# Shaping a minibinder against prephenate dehydratase

The binder covers an exposed strand edge on prephenate dehydratase from Carboxydothermus, along with the loops and helices around it. This 73-residue minibinder pairs its second strand with that edge and lays its helix across the neighboring surface. All structures and outcomes here are computed predictions, and none has been measured.

Target sequence: MAMRTGYLGPPGTFSEKALKLLKNKVTQKVWYSSFKDIARALIDGEIEGALFPLENSLSGKVLEVDAILKTLKEKLILIEEVFLPITPGLFSYSAQSLEEINVVLSRPELWQQCREYFKGRDHLRFIPALSSSQAAEKAKKIKGAAFIADLDYRNEAKVLELFLNGNRPSVTRFGLFKIL

Starting binder sequence: MSKRKRIRLDDPDADIFVEPPDDDGVPVIRIQYKEDKGETYPDGEKRRELVFKIAARVYRDYQKRMRRKRRRR

Predicted complex (target, then binder):
Amino acid sequence: MAMRTGYLGPPGTFSEKALKLLKNKVTQKVWYSSFKDIARALIDGEIEGALFPLENSLSGKVLEVDAILKTLKEKLILIEEVFLPITPGLFSYSAQSLEEINVVLSRPELWQQCREYFKGRDHLRFIPALSSSQAAEKAKKIKGAAFIADLDYRNEAKVLELFLNGNRPSVTRFGLFKIL
Amino acid sequence: MSKRKRIRLDDPDADIFVEPPDDDGVPVIRIQYKEDKGETYPDGEKRRELVFKIAARVYRDYQKRMRRKRRRR
């Protein structure tokens, strides 16, 4: 049976990374802009499966997802899970050092998770982005910009800092669900 | 690069793996539910707590390895 599988996008999210680590047969990966859109797609029959972040070790249950799953639990079954460490780094396309940046683009949630790193760096202005991928794309267009994204960006952009969340591991539990 | 040894944690309803990628890849824990043994609501609290503890441990070891590599460069 084909399993078109929805996830929170765009490509480059931790959700996509988690989806790529699954061993179940996923015939097509389809990204959506919100968890509500994924839920609608499941109800409408556009997709047969979905990957949801369920819980983070530091911030707890993902409440919007929890609410959706309670509404849909009789229609879905959990078939696989991935516990993925969230590995935020600080990167730039234009700057070679921290002294050269004046703005940081990031999802608000990542910015908050990394707040200890930014204590005492009040000159850095936060600019919110919808995703780490959007943060990266916007940062390309702004001289003196850095962005917070997955450690894999170390292969694409200048690394200003690894492991922005210090010694406290942030691990997100993702679940793959299929329609019953 | 060479693959690291997998560790399975036996469970009647699921196979649990700690999958070390290559030396530079982030280690993950994956749970594969046996055919149709999954949950309709993922609330298996004892398994969840154990797996989070394991994930935290393997990630801390990964951070130590990556910091040593960075110092050598």

Each trial makes one substitution in the running best, which is initially the starting binder.

## 1. R60E

The R60E variant is expected to bind on par with the running best. On the binder's helix, R60 only grazes target P169, and glutamate finds no lasting partner. Such a marginal contact may explain why the charge reversal is tolerated. R60 stays.

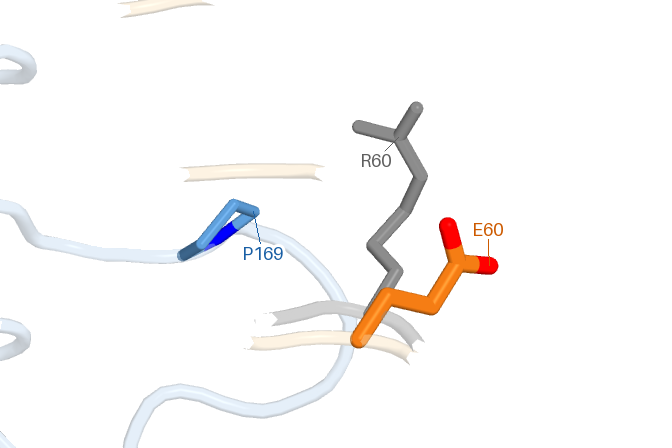
R60E beside target P169, with the old side chain in gray, the new one in orange and target residues in blue. Only one of the repeated predictions is pictured each time, with dashes for its possible hydrogen bonds; the description keeps to bonds found in a majority of the models.

## 2. D36L

Swap in D36L and the binder ends up with weaker predicted binding. Binder loop residue D36 brushes target I77, whereas leucine makes no stable contact. Elsewhere, binder I31 stops packing against target E81. Aspartate may suit the loop's shape or exposure better than leucine does, and it is retained.

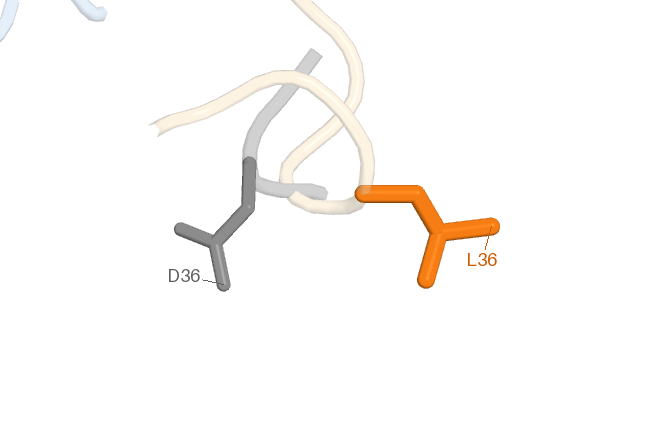
D36L, with the old binder laid onto the new pose and no target residue near enough to draw.

## 3. A55E

The binder bearing A55E is predicted to stick to the target far worse than the running best. A55, on the binder's helix, rests against target V171; with glutamate there, the binder cannot be placed reliably. A spot that fits a methyl group probably cannot accommodate a longer, charged side chain. Alanine stays.

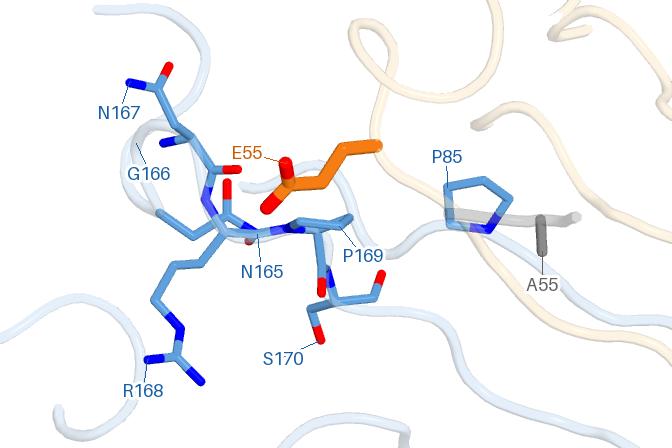
The A55E variant laid onto the earlier design's pose, near target P85, N165, N167 and P169.

## 4. Y59R

Y59R, when placed in the running best, leaves predicted binding about where it was. On the binder's helix, Y59 lies against target P85, T87 and P169. Arginine keeps the proline contacts and trades T87 for a hydrogen bond to target N165, while binder Q32 loses its packing against target E80. The gains and losses appear to balance, and Y59 remains.

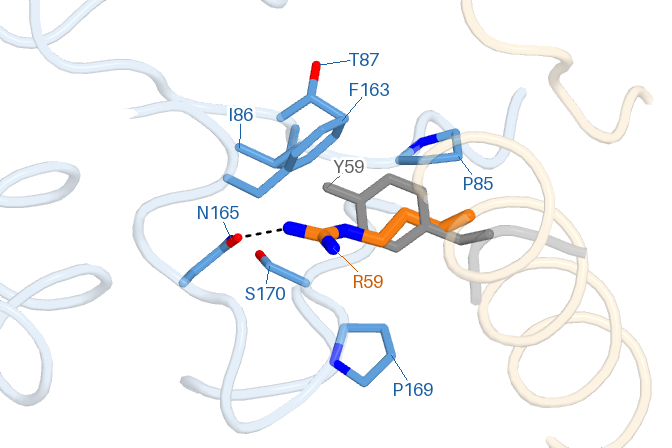
Y59R among target residues including P85, T87, N165 and P169.

## 5. Y33P

According to the structural model, Y33P increases predicted binding to the target. In the binder's second strand, Y33 packs against target L78, I79 and E81, hydrogen bonds to E81 and pairs its backbone with I79. Proline, which lacks a backbone amide hydrogen, only skims I79. Binder R30 and Q32 also lose some contacts.

In exchange, binder E39 and T40 settle against target I77, and E39 forms a salt bridge with target K178. Proline may redirect the chain so that the following loop fits better. Y33P is carried forward.

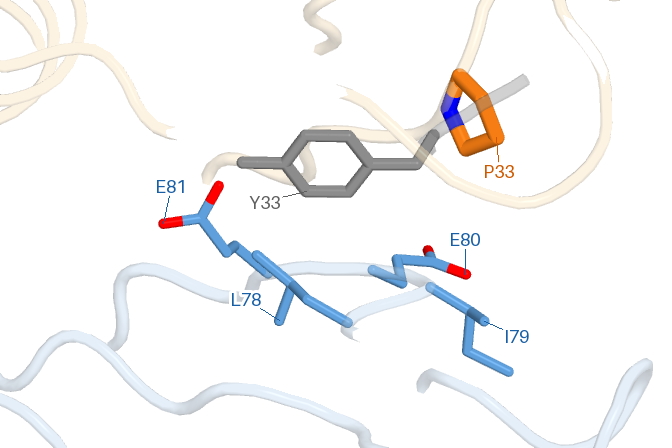
Y33P alongside target L78, I79, E80 and E81.

## 6. F52Q

Consider F52Q. Relative to the running best, predicted affinity is sharply lowered. F52 reaches from the binder's helix to target E55, S57, F83, V171 and R173, and the glutamine variant has no dependable bound arrangement. A flexible, polar amide probably cannot replace the ring's broad nonpolar face. F52 is kept.

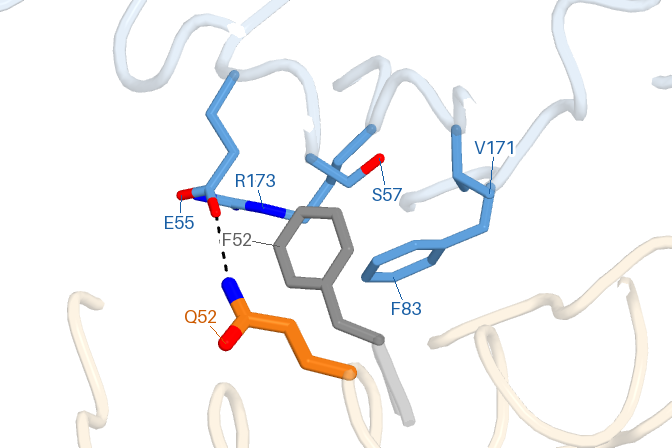
F52Q amid target E55, S57, F83, V171 and R173.

## 7. I31L

The I31L variant is predicted to bind much more weakly than the running best. At this binder strand position, both residues pair with the backbone of target E81 and pack against E81 and F83. Farther along, however, binder E39 and T40 leave target I77, and the salt bridge to target K178 breaks. Beta-branched isoleucine favors strand geometry and may help position that loop. I31 stays.

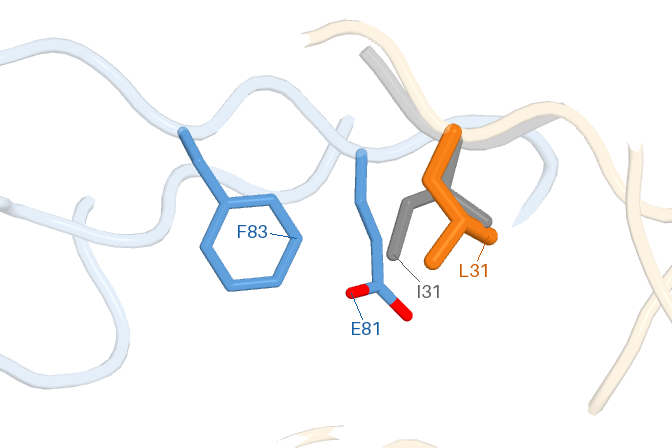
I31L next to target E81 and F83.

## 8. D24I

Swap in D24I and the design ends up a far weaker binder in the prediction. This binder loop position hydrogen bonds to target R154 through its backbone with either side chain. Binder P33 gains packing against target I79, but I31 loses its packing against target E81, E39 its bridge to target K178, and T40 its hydrogen bond to target L78. The local contacts do not explain these distant losses. D24 remains.

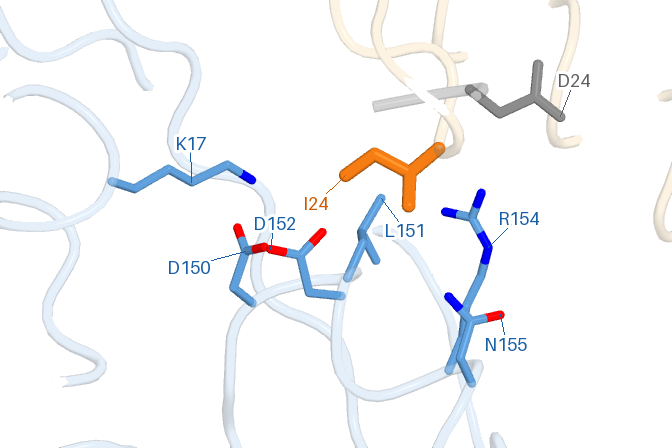
D24I near target residues including K17, L151, D152 and R154.

## 9. Y41D

The binder bearing Y41D is expected to hold the target far less well than the running best. Binder loop residue Y41 now lies against target L78, E80 and E81, hydrogen bonding to both the backbone and side chain of E81. Aspartate keeps none of this, probably because it is short and repelled by the target's glutamates. Binder R48 gains a salt bridge to E81, but binder E39 loses its hold on target I77 and K178. Tyrosine stays.

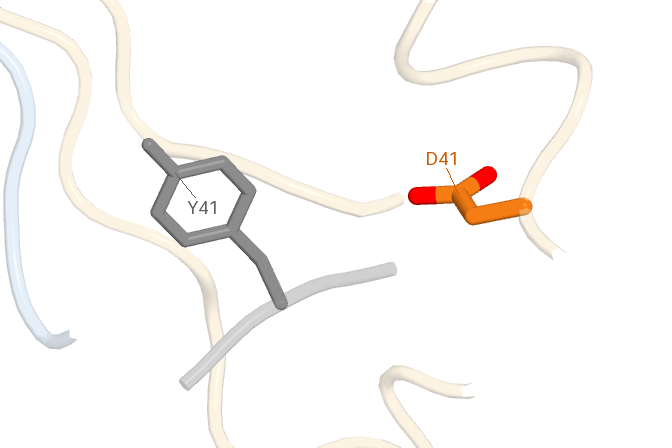
Y41D, with the old binder laid onto the new pose and no target residue within drawing range.

## 10. V26P

V26P, when placed in the running best, favorably shifts predicted binding. In the loop before the binder's second strand, V26 touches target P85 and T87. Proline keeps only P85, which binder V28 now reaches as well. Proline may stiffen the approach to the strand enough to outweigh a new, potentially repulsive proximity between binder D23 and target D152. V26P joins Y33P in the running best.

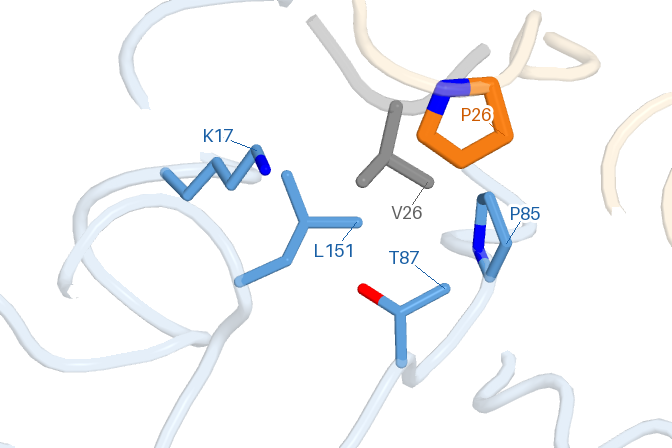
V26P with target K17, P85, T87 and L151.

## 11. R60L

According to the structural model, R60L greatly decreases predicted binding. In the current design, binder R60 hydrogen bonds to the backbone of target N167 and leans on P169; leucine merely rests against N167. The binder loop carrying E39 to Y41 also rearranges, losing target I77 and K178 while gaining L69 and F177.

Glutamate is tolerated here in trial 1, where R60 is barely engaged, so the cost may depend on the newer pose or on leucine's nonpolar character. R60 is retained.

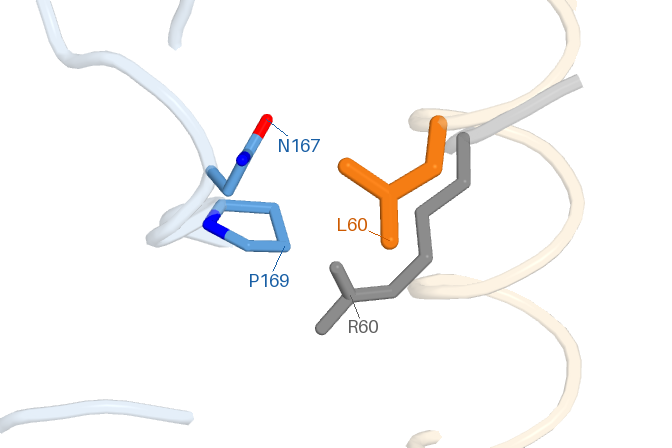
R60L beside target N167 and P169.

## 12. D10G

Consider D10G. Relative to the running best, computed affinity is essentially neither raised nor lowered. Neither residue at this binder loop position makes a persistent target contact, which probably explains why removing the side chain matters so little. The substitution is not adopted.

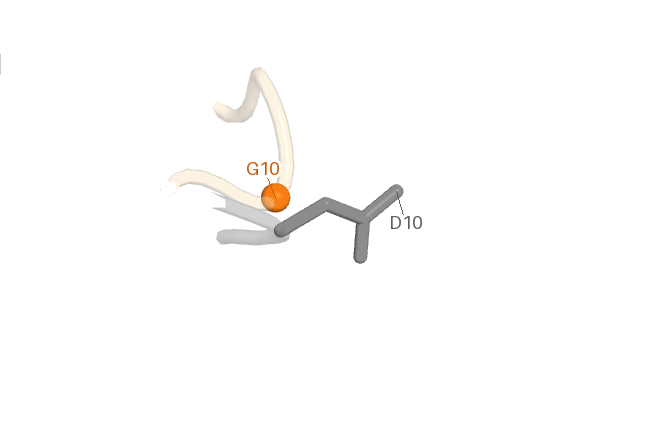
D10G, with no target residue close enough to show.

## 13. I29A

The I29A variant is predicted to show weaker binding than the running best. This binder strand position keeps its backbone pairing with target F83, and alanine even adds packing there. Yet binder V28 loses target P85, and binder E39 and T40 lose target I77. Alanine's lower preference for strands may loosen the segment that positions them. I29 stays.

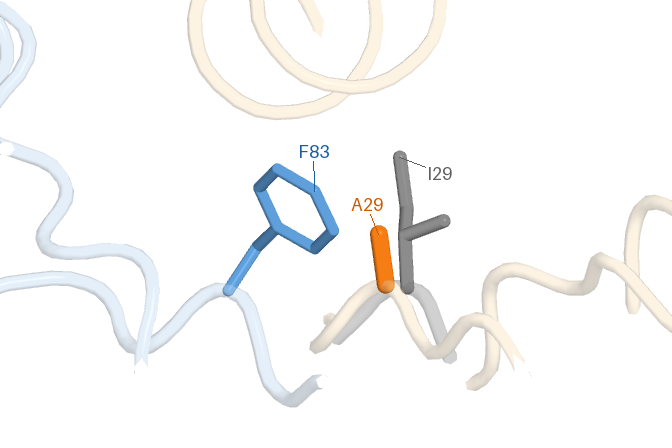
I29A next to target F83.

## 14. R48Y

Swap in R48Y and the binder ends up with a weaker modelled grip. On the binder's helix, R48 forms a salt bridge with target E55 and lies against target R173 despite their like charges. Tyrosine packs against and hydrogen bonds to target E81 and R173, but gives up the bridge. Binder V28 and I31 also lose some packing, while I29 and R30 gain some. The charge pair may be worth more than the replacements, and R48 is kept.

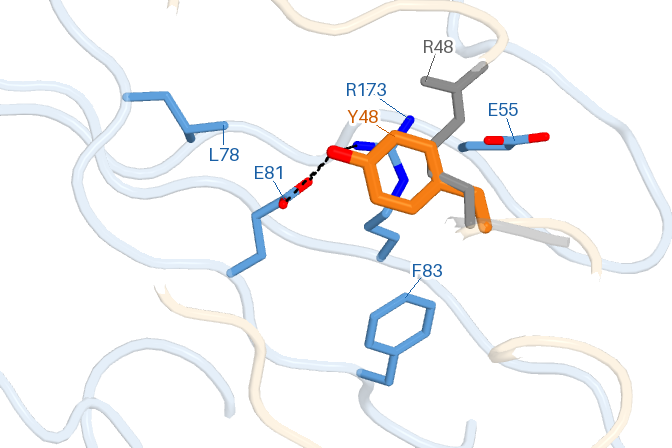
R48Y among target E55, L78, E81, F83 and R173.

## 15. R67I

The binder bearing R67I is predicted to stick about as well as the running best. Late in the binder's helix, R67 hydrogen bonds to target N167, whereas isoleucine packs against target F163. A polar contact seems to be exchanged for a nonpolar one of similar value. R67 remains.

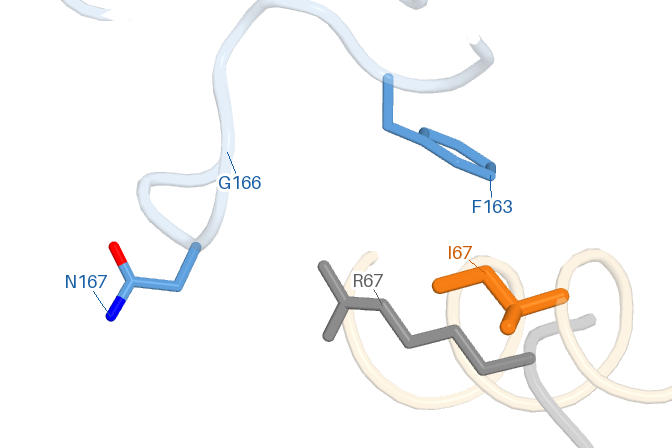
R67I near target F163, G166 and N167.

## 16. I29M

I29M, when placed in the running best, shifts predicted binding sharply for the worse. Backbone pairing with target F83 persists, but binder V28 loses target P85 and binder E39 loses its bridge to target K178. Binder Y41 picks up target L54, L69 and F177, suggesting a displaced loop. Methionine, like alanine, lacks beta branching, so both results may reflect poorer support for the strand. Isoleucine stays.

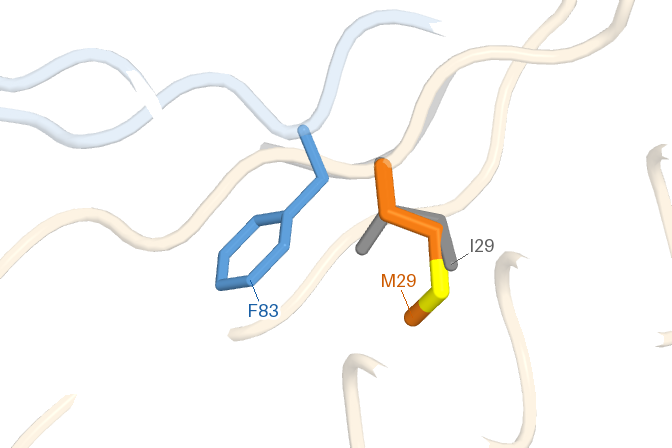
I29M beside target F83.

## The final design and what the target wants

The best design carries Y33P and V26P and is predicted to bind far better than the start.

Final binder sequence: MSKRKRIRLDDPDADIFVEPPDDDGPPVIRIQPKEDKGETYPDGEKRRELVFKIAARVYRDYQKRMRRKRRRR

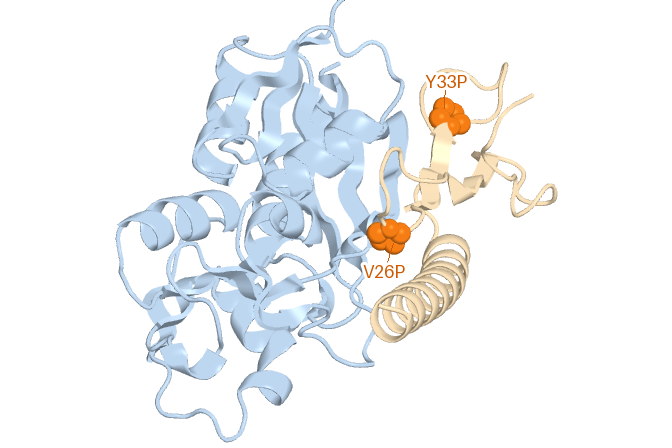
The whole final complex, with the target in pale blue, the binder in pale orange and the Y33P and V26P side chains as orange spheres.

The predictions favor a binder strand paired with target E81 and F83, with isoleucine at binder positions 29 and 31. The replacements tried there preserve the backbone hydrogen bonds yet fare worse, so side-chain shape appears to matter too. Prolines are favored at positions 26 and 33, flanking this segment. In the following binder loop, Y41 supplies an aromatic ring and hydrogen bonds at target E81, while E39 and T40 cover target I77 and E39 pairs with target K178. Many variants with weaker predicted binding lose some of these loop contacts.

On the binder's helix, the predictions favor aromatic F52 against target F83 and V171, small A55 beside V171, positive R48 opposite target E55, and R60 reaching the backbone of target N167. Binder positions 10, 59 and 67 each tolerate the one alternative tried.

The changes to avoid, by these predictions, are polar or charged replacements at the packed binder positions 41, 52 and 55, tyrosine at 48, leucine at 60, and branched hydrophobic residues in place of loop aspartates D24 and D36, even though those side chains contribute little direct contact.